Minibinder design against a bacterial transglutaminase-like domain

The target was a transglutaminase-like domain-containing protein from bacteria.

Target sequence: MPWQRQMMLPYLLPPELPETQLRQLNDFAMSFGERNDSHLINSLVDINKKIHEDFSYVPGITFLEATAFDVFSMRKGVCQDFANLFICLCRLLNIPARYRLGHIYTGGNYENKLQSDASHAWAEVYLPFLGWRGFYPTNGCMVAQDHVRVAYGRNY

Starting minibinder sequence: SEAREFVLELLEEAKRELTKRDPRVASIFDELIEIVRRRSDVSDEVREEVLEAAREEARRAGVSASQRESIKSAVKYAFRQAQFIEAQ

Predicted structure:
Amino acid sequence: MPWQRQMMLPYLLPPELPETQLRQLNDFAMSFGERNDSHLINSLVDINKKIHEDFSYVPGITFLEATAFDVFSMRKGVCQDFANLFICLCRLLNIPARYRLGHIYTGGNYENKLQSDASHAWAEVYLPFLGWRGFYPTNGCMVAQDHVRVAYGRNY
Amino acid sequence: SEAREFVLELLEEAKRELTKRDPRVASIFDELIEIVRRRSDVSDEVREEVLEAAREEARRAGVSASQRESIKSAVKYAFRQAQFIEAQ
């Protein structure tokens, strides 16, 4: 099958981290699989919601080399940080994931929640038979029509 | 079988890519590929045998924790994709 023969390995590689940090991230990732009976989509939706609900969006907190573990530890970040953490957790669950850069059109009616025209980052996850699907943990949503894709890569 | 050949293809690709980061990985994948070649199916029992061999070979070679996770991810992905082939 053509989609099964795509080179996915680059999107399966977890970040280079010390063993104790990888273990904690892996335990966190596996907890979503366990409570969702290893249901793939339910686990992804749950991770997306957990990051949105339990992590704080803090403009200006980003430093260039924050790792997925730094974000996990601090429970704070911006959209790039949350996308990278989401991607890390997906890869630890053996699900191909990649970083997506894009834009969100506000239309002037976003209810005071997002700055228009800024570049935003989210995750794309490769689902069997469905292809790449977008998850935006900053807002706890799946990618919709108001997201315009610009570029993708392994990580930020 | 078609599924078994697909696992072998994915393991060969993982070998090529991960060996670029650490040449010691090549012999680990050679062992994993040999296990798959000796089996007639891609059952969960075969997957667990391959994963156990991967853990043991990676420990013996002394590759990093991140490389051990990368090898595990490649194996799990390969068997999952083969199971989709068998399910159709």
């Amino acid at each position: 099958m053509p989609w099964q023969r795509q080179m996915m390995l680059p999107y399966l590689l977890p970040p280079e981290l010390p063993e104790t940090q990888l273990r904690q991230l892996n335990d966190f990732a596996m907890s979503f699989g366990e409570r969702n009976d290893s249901h793939l989509i339910n686990s992804l939706v749950d991770i997306n919601k957990k990051i949105h609900e339990d992590f704080s969006y803090v403009p200006g907190i980003t430093f260039l080399e924050a790792t997925a573990f730094d974000v996990f530890s601090m429970r704070k970040g911006v959209c790039q940080d949350f996308a990278n953490l989401f991607i890390c957790l997906c890869r630890l669950l053996n699900i191909p994931a990649r970083y997506r850069l894009g834009h969100i059109y506000t239309g002037g009616n976003y209810e005071n929640k997002l700055q228009s025209d800024a570049s935003h980052a989210w995750a794309e996850v490769y689902l069997p038979f469905l292809g790449w699907r977008g998850f935006y943990p900053t807002n706890g949503c799946m990618v919709a029509q108001d997201h315009v894709r610009v570029a993708y890569g392994r990580n930020y | 079988s078609e599924a078994r050949e697909f696992v072998l293809e994915l393991l060969e690709e993982a070998k090529r890519e991960l060996t670029k980061r650490d040449p010691r990985v090549a012999s680990i994948f050679d062992e994993l590929i040999e296990i798959v070649r000796r089996r007639s199916d891609v059952s969960d029992e075969v997957r667990e045998e391959v994963l156990e061999a991967a853990r043991e070979e990676a420990r013996r070679a002394g590759v990093s924790a991140s490389q051990r996770e990368s090898i595990k991810s490649a194996v799990k992905y390969a068997f999952r994709q083969a199971q989709f082939i068998e399910a159709q």

All structures and effects described here came from computation, and none was measured in an experiment.

Round 1 changed the binder's phenylalanine 6 to glutamate, glutamate 69 to histidine and serine 73 to tryptophan. The variant ranked worse than the starting design. Originally, Phe6 in helix 1 lay against target Gln4 and Arg5. In helix 4, Ser73 hydrogen-bonded to target Asn94, and Glu69 sat loosely near target Pro14, Leu22, Asn26 and Leu92. The variant could not be placed reliably on the target. Losing an aromatic contact or crowding Asn94 might have been responsible, but the effects could not be separated.

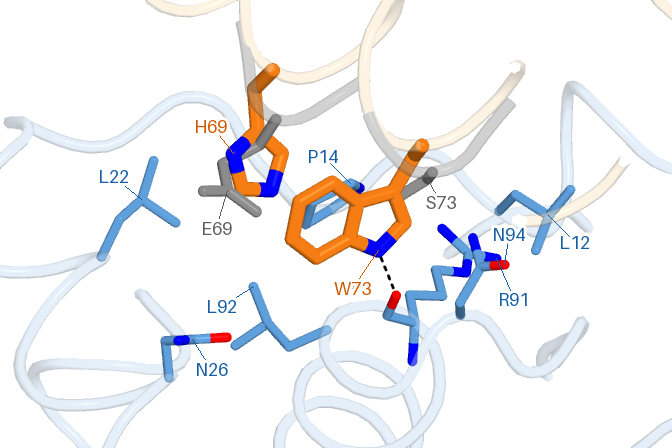
Serine 73 to tryptophan and glutamate 69 to histidine near target Asn94 and Leu92, with old side chains in gray, new ones in orange and target residues in blue. In every panel, a dashed line is a polar contact in that particular model; the description keeps to bonds found in a majority of the models.

In round 2, arginine 80 to histidine was predicted to diminish binding. From helix 4, Arg80 had rested against target Asn94 and donated a hydrogen bond to its backbone. The variant's placement was uncertain, but histidine is shorter and usually uncharged, and probably could not make the same reach.

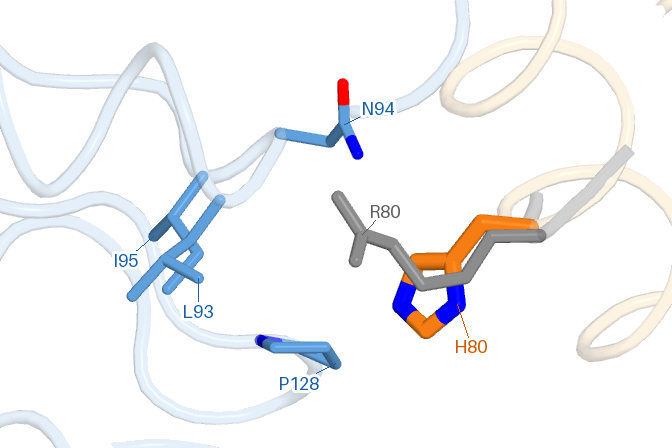
Arginine 80 to histidine, with target Leu93, Asn94, Ile95 and Pro128.

Round 3 tried glutamine 88 to isoleucine, which the calculation disfavored. Gln88, the binder's last residue, had touched target Met1. No dependable model of the new complex emerged, and that peripheral contact did little to explain the result.

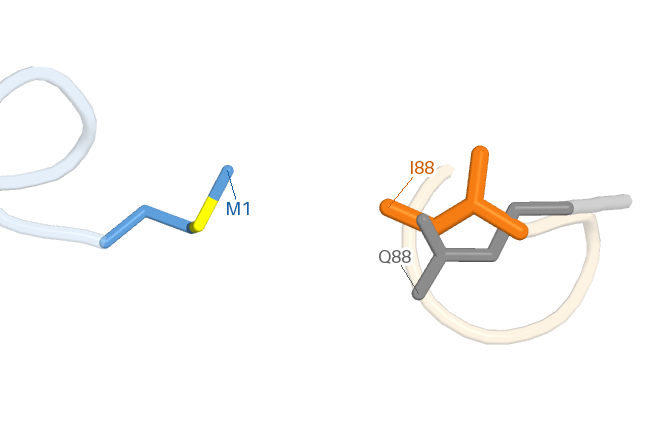
Glutamine 88 to isoleucine beside target Met1.

Round 4 combined glutamate 17 to isoleucine, arginine 21 to glutamine and tyrosine 77 to leucine. Predicted affinity fell steeply. In helix 1, Glu17 had leaned on target Leu9 and Arg21 had formed a salt bridge with target Glu16, while Tyr77 in helix 4 had covered target Met8, Leu12 and Pro96. The variant had no trustworthy binding mode. Removing a charge pair and shrinking a ring on a hydrophobic patch were both plausible causes, though neither was tested alone.

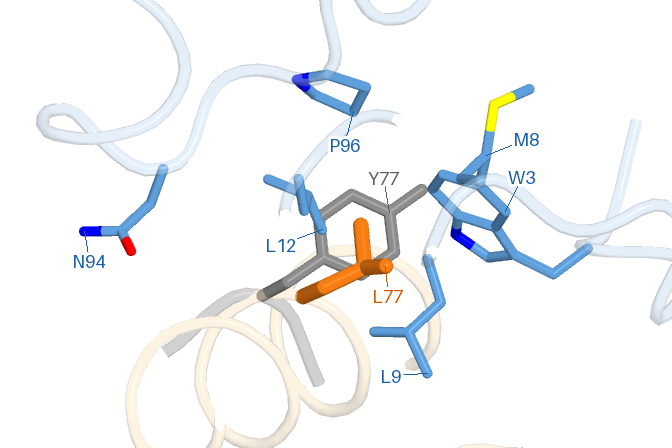
Tyrosine 77 to leucine, with target Met8, Leu9, Leu12 and Pro96.

Leucine 10 to serine, in round 5, was predicted to be neutral. Neither side chain at this helix 1 position kept a consistent contact with the target, which suggested that leucine had contributed little to the interface. Elsewhere, binder Arg80 stopped resting against target Asn94. The replacement was not kept.

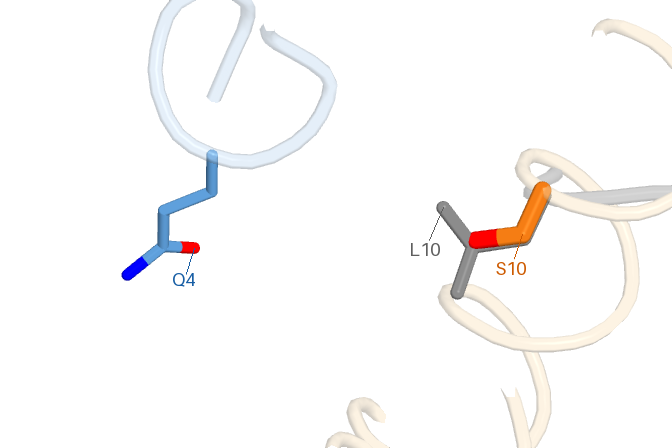
Leucine 10 to serine, shown with target Gln4.

Round 6 changed phenylalanine 84 to leucine and left the ranking about the same. Phe84 in helix 4 had contacted target Pro128, and leucine met both Pro128 and Phe129. This nonpolar loop apparently accepted an aliphatic side chain as readily as a ring. The starting design remained the running best.

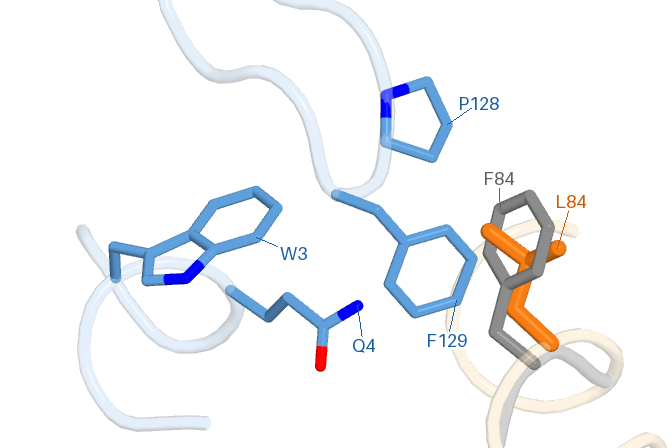
Phenylalanine 84 to leucine beside target Pro128 and Phe129.

In round 7, serine 70 to tryptophan was predicted to boost binding. The small serine in helix 4 had only grazed target Leu13 and Pro14. Tryptophan lay against target Leu13 and Glu16 and hydrogen-bonded to the backbone of Pro14. An indole offers both a broad nonpolar face and an NH donor, which likely suited a proline-rich loop with available carbonyls. Binder Glu69 also settled against target Leu92, while binder Ser66 lost its hydrogen bond to the backbone of target Pro15. This variant became the running best.

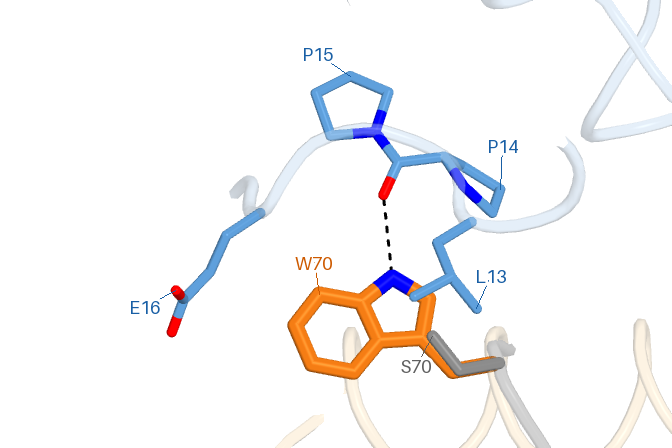
Serine 70 to tryptophan along target Leu13, Pro14, Pro15 and Glu16.

Round 8 replaced serine 66 with arginine, and the variant ranked far worse than the running best. Ser66, a turn from Trp70 in helix 4, had sat against target Glu16 and hydrogen-bonded to the backbone of Leu17. The new complex could not be modelled with confidence. Although the nearby glutamate offered a complementary charge, a long side chain probably fitted poorly so close to the target's backbone.

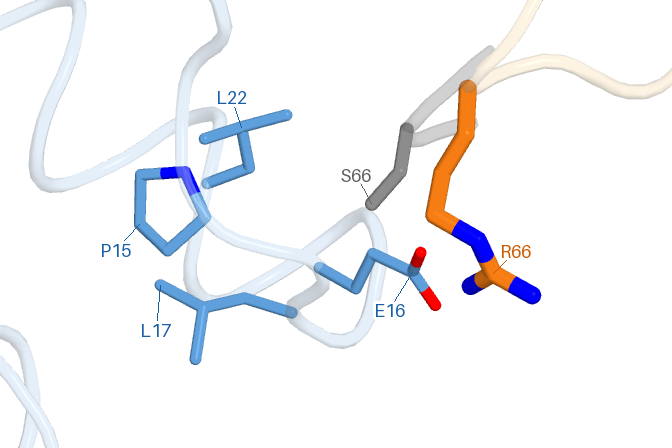
Serine 66 to arginine near target Pro15, Glu16 and Leu17.

Predicted affinity fell with the round 9 replacement, glutamate 69 to aspartate. Binder Glu69 had lain against target Leu92, whereas aspartate only brushed Pro14, Leu22 and Leu92. Because the charge was unchanged, the likely cause was the missing methylene, which shortened the reach and left less nonpolar surface for this leucine-lined site.

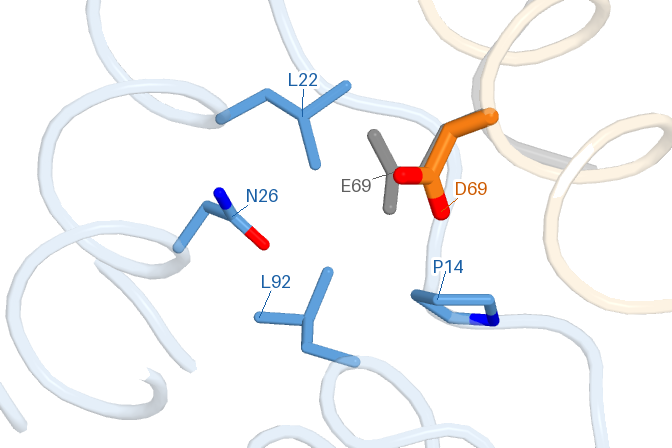
Glutamate 69 to aspartate among target Pro14, Leu22, Asn26 and Leu92.

Round 10 tested glutamate 2 to alanine, which the calculation neither favored nor disfavored. Glu2, at the start of helix 1, had formed a salt bridge with target Arg5, and alanine made no lasting contact. Binder Phe84 meanwhile picked up target Phe129. The bridge may have been dispensable because binder Glu9 also paired with Arg5. The running best was unchanged.

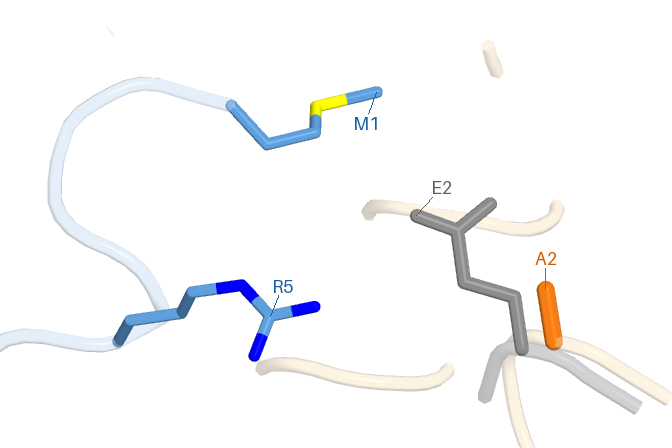
Glutamate 2 to alanine, with target Met1 and Arg5.

Round 11 brought together phenylalanine 6 to alanine, serine 66 to lysine and glutamate 69 to arginine. The set was predicted to be deleterious. Ala6 gave up the contacts with target Gln4 and Arg5. Lys66 formed a salt bridge with target Glu16 but lacked serine's hydrogen bond to the Leu17 backbone, and Arg69 left target Leu92 to pair with Glu19.

The binder also shifted on the target. Its Arg68 lost a salt bridge to target Glu19, its Ala14 lost target Leu9, its Leu18 moved from target Leu13 to Leu9, and its Phe84 reached target Leu40. The new charge pairs apparently did not make up for the disrupted fit, although no single replacement could be blamed.

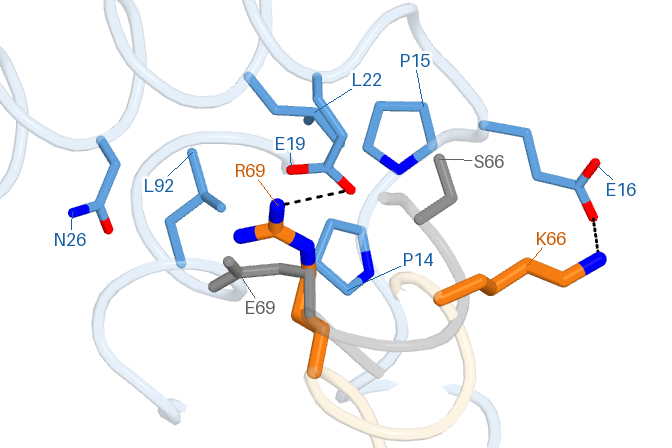
Glutamate 69 to arginine and serine 66 to lysine near target Glu16, Glu19 and Leu92.

In round 12, leucine 10 to phenylalanine raised predicted affinity sharply. Binder Leu10 had made only glancing contact with target Met7, but phenylalanine reached target Leu9 and Leu12. Binder Phe84 also gained target Phe129. Together with the neutral serine of round 5, this suggested that leucine had stopped short of a hydrophobic patch that the longer aromatic side chain could cover. The variant, carrying Phe10 and Trp70, became the running best.

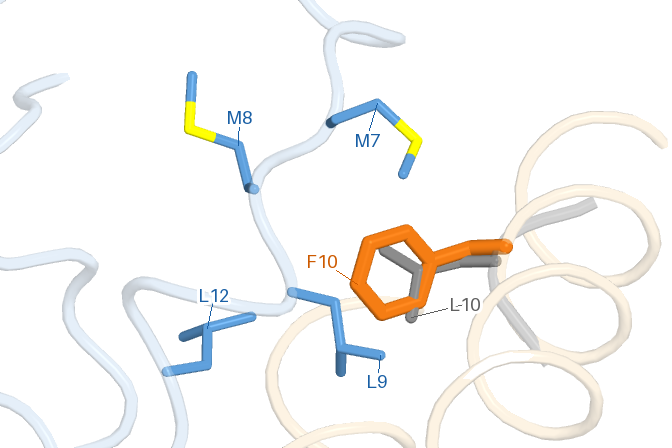
Leucine 10 to phenylalanine, with target Met7, Met8, Leu9 and Leu12.

Round 13 changed arginine 21 to glutamate, glutamate 69 to aspartate and arginine 80 to asparagine. The calculation strongly disfavored the combination. In the running best, Arg21 only skimmed target Glu16, Glu69 hydrogen-bonded to target Asn26 and lay against Leu92, and Arg80 bonded to the backbone of target Asn94. No reliable complex was obtained for the variant. Shorter side chains at binder positions 69 and 80 had already ranked worse individually, and Glu21 might have repelled target Glu16, but the share of each was unknown.

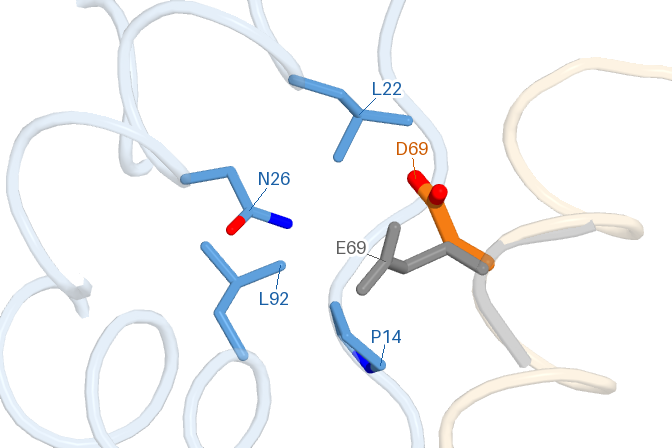
Glutamate 69 to aspartate, with the variant overlaid on the earlier design's pose near target Pro14, Leu22, Asn26 and Leu92.

Glutamate 69 to leucine followed in round 14 and ranked about level with the running best. Leucine gave up the hydrogen bond to target Asn26, kept the contact with Leu92 and added one with Pro14. Nonpolar contact seemed to compensate for the lost bond, so a negative charge was not essential here. Glu69 was retained.

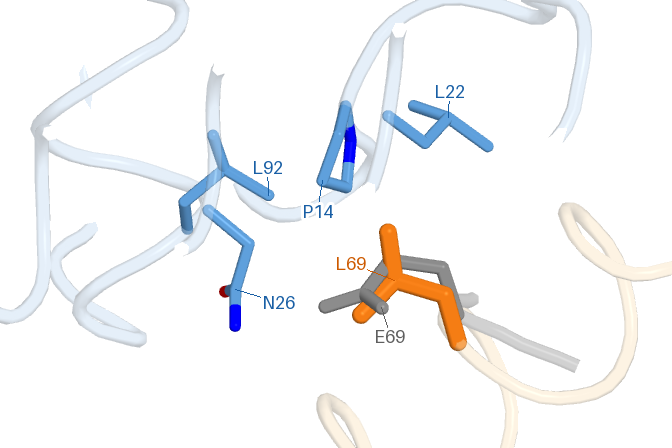
Glutamate 69 to leucine among target Pro14, Leu22, Asn26 and Leu92.

Round 15 combined glutamate 17 to methionine, alanine 65 to glutamine and glutamate 69 to isoleucine, and was predicted to diminish binding. Met17 kept glutamate's contact with target Leu9 and extended to Met7 and Pro10. Gln65 in helix 4 touched target Glu19, as alanine had. Ile69 exchanged target Asn26 and Leu92 for Pro14 and Leu22. Binder Ser66 lost its hydrogen bond to the target Leu17 backbone, and binder Arg68 lost its salt bridge to target Glu19. These polar losses may have outweighed the added hydrophobic contact, but they could not be traced to one replacement.

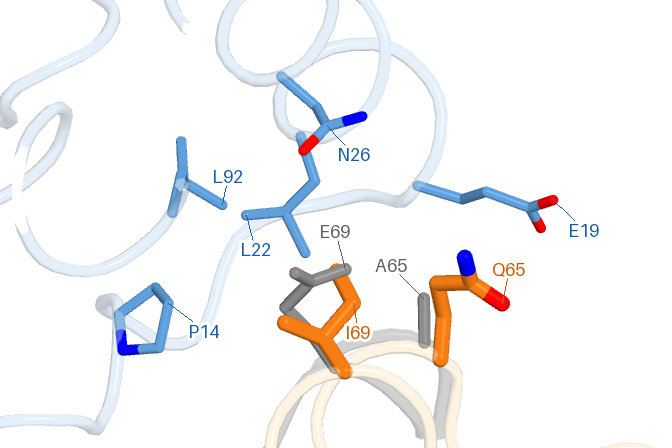
Glutamate 69 to isoleucine and alanine 65 to glutamine near target Pro14, Glu19, Leu22 and Leu92.

Round 16 changed glutamate 13 to isoleucine, serine 73 to alanine and lysine 76 to glutamate. The set was predicted to be beneficial. In helix 1, Ile13 contacted target Gln6, where glutamate had contacted Met7. In helix 4, Ala73 gave up serine's hydrogen bond to target Asn94 and only lightly touched Leu12 and Asn94, while Glu76 lay against Asn94 as lysine had. Binder Lys72 gained a hydrogen bond to Asn94, perhaps making up for the lost one. The contacts did not reveal which replacement mattered most, and all three were carried forward.

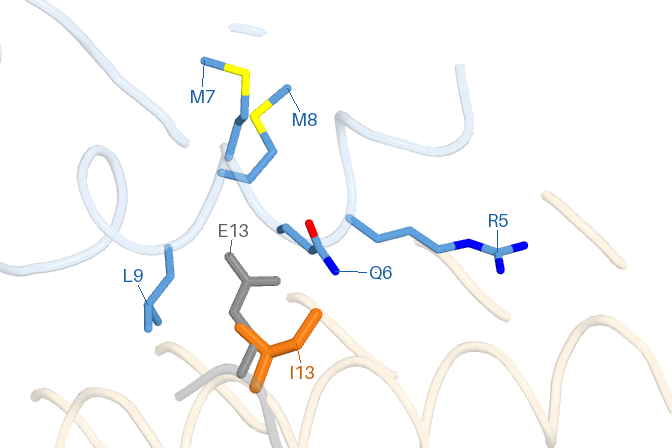
Glutamate 13 to isoleucine beside target Arg5, Gln6, Met7 and Leu9.

The round 16 variant was the best design overall. It differed from the start by Phe10, Ile13, Trp70, Ala73 and Glu76, ranked far better, and had a confidently predicted interface.

Final minibinder sequence: SEAREFVLEFLEIAKRELTKRDPRVASIFDELIEIVRRRSDVSDEVREEVLEAAREEARRAGVSASQREWIKAAVEYAFRQAQFIEAQ

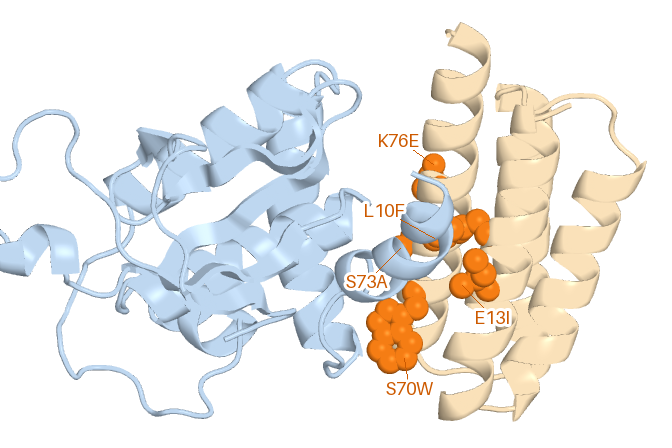
The final complex, with the target in pale blue, the binder in pale orange and side chains that differed from the start as orange spheres.

The predictions favored aromatic side chains along the target's hydrophobic stretch from Met8 to Pro14. The clearest gains came from binder Phe10 over target Leu9 and Leu12, and binder Trp70 against target Leu13 with a hydrogen bond to the Pro14 backbone. Binder Tyr77 covered target Met8, Leu12 and Pro96, though it was never tested alone. Binder position 84 accepted phenylalanine or leucine beside target Pro128 and Phe129.

Around this core, the predictions favored a small serine at binder position 66 next to the target Leu17 backbone, a long arginine at 80 to reach the target Asn94 backbone, and glutamate or leucine at 69 against target Leu92. The best design also kept Phe6 and Glu9 at target Arg5, Arg68 at target Glu19, and Lys72 and Glu76 at target Asn94. The calculation disfavored long basic residues at binder position 66, shorter side chains at 69 and 80, and isoleucine at 88. Variants that added salt bridges or nonpolar contacts while disturbing the hydrogen bond from Ser66 and the salt bridge from Arg68 also ranked worse.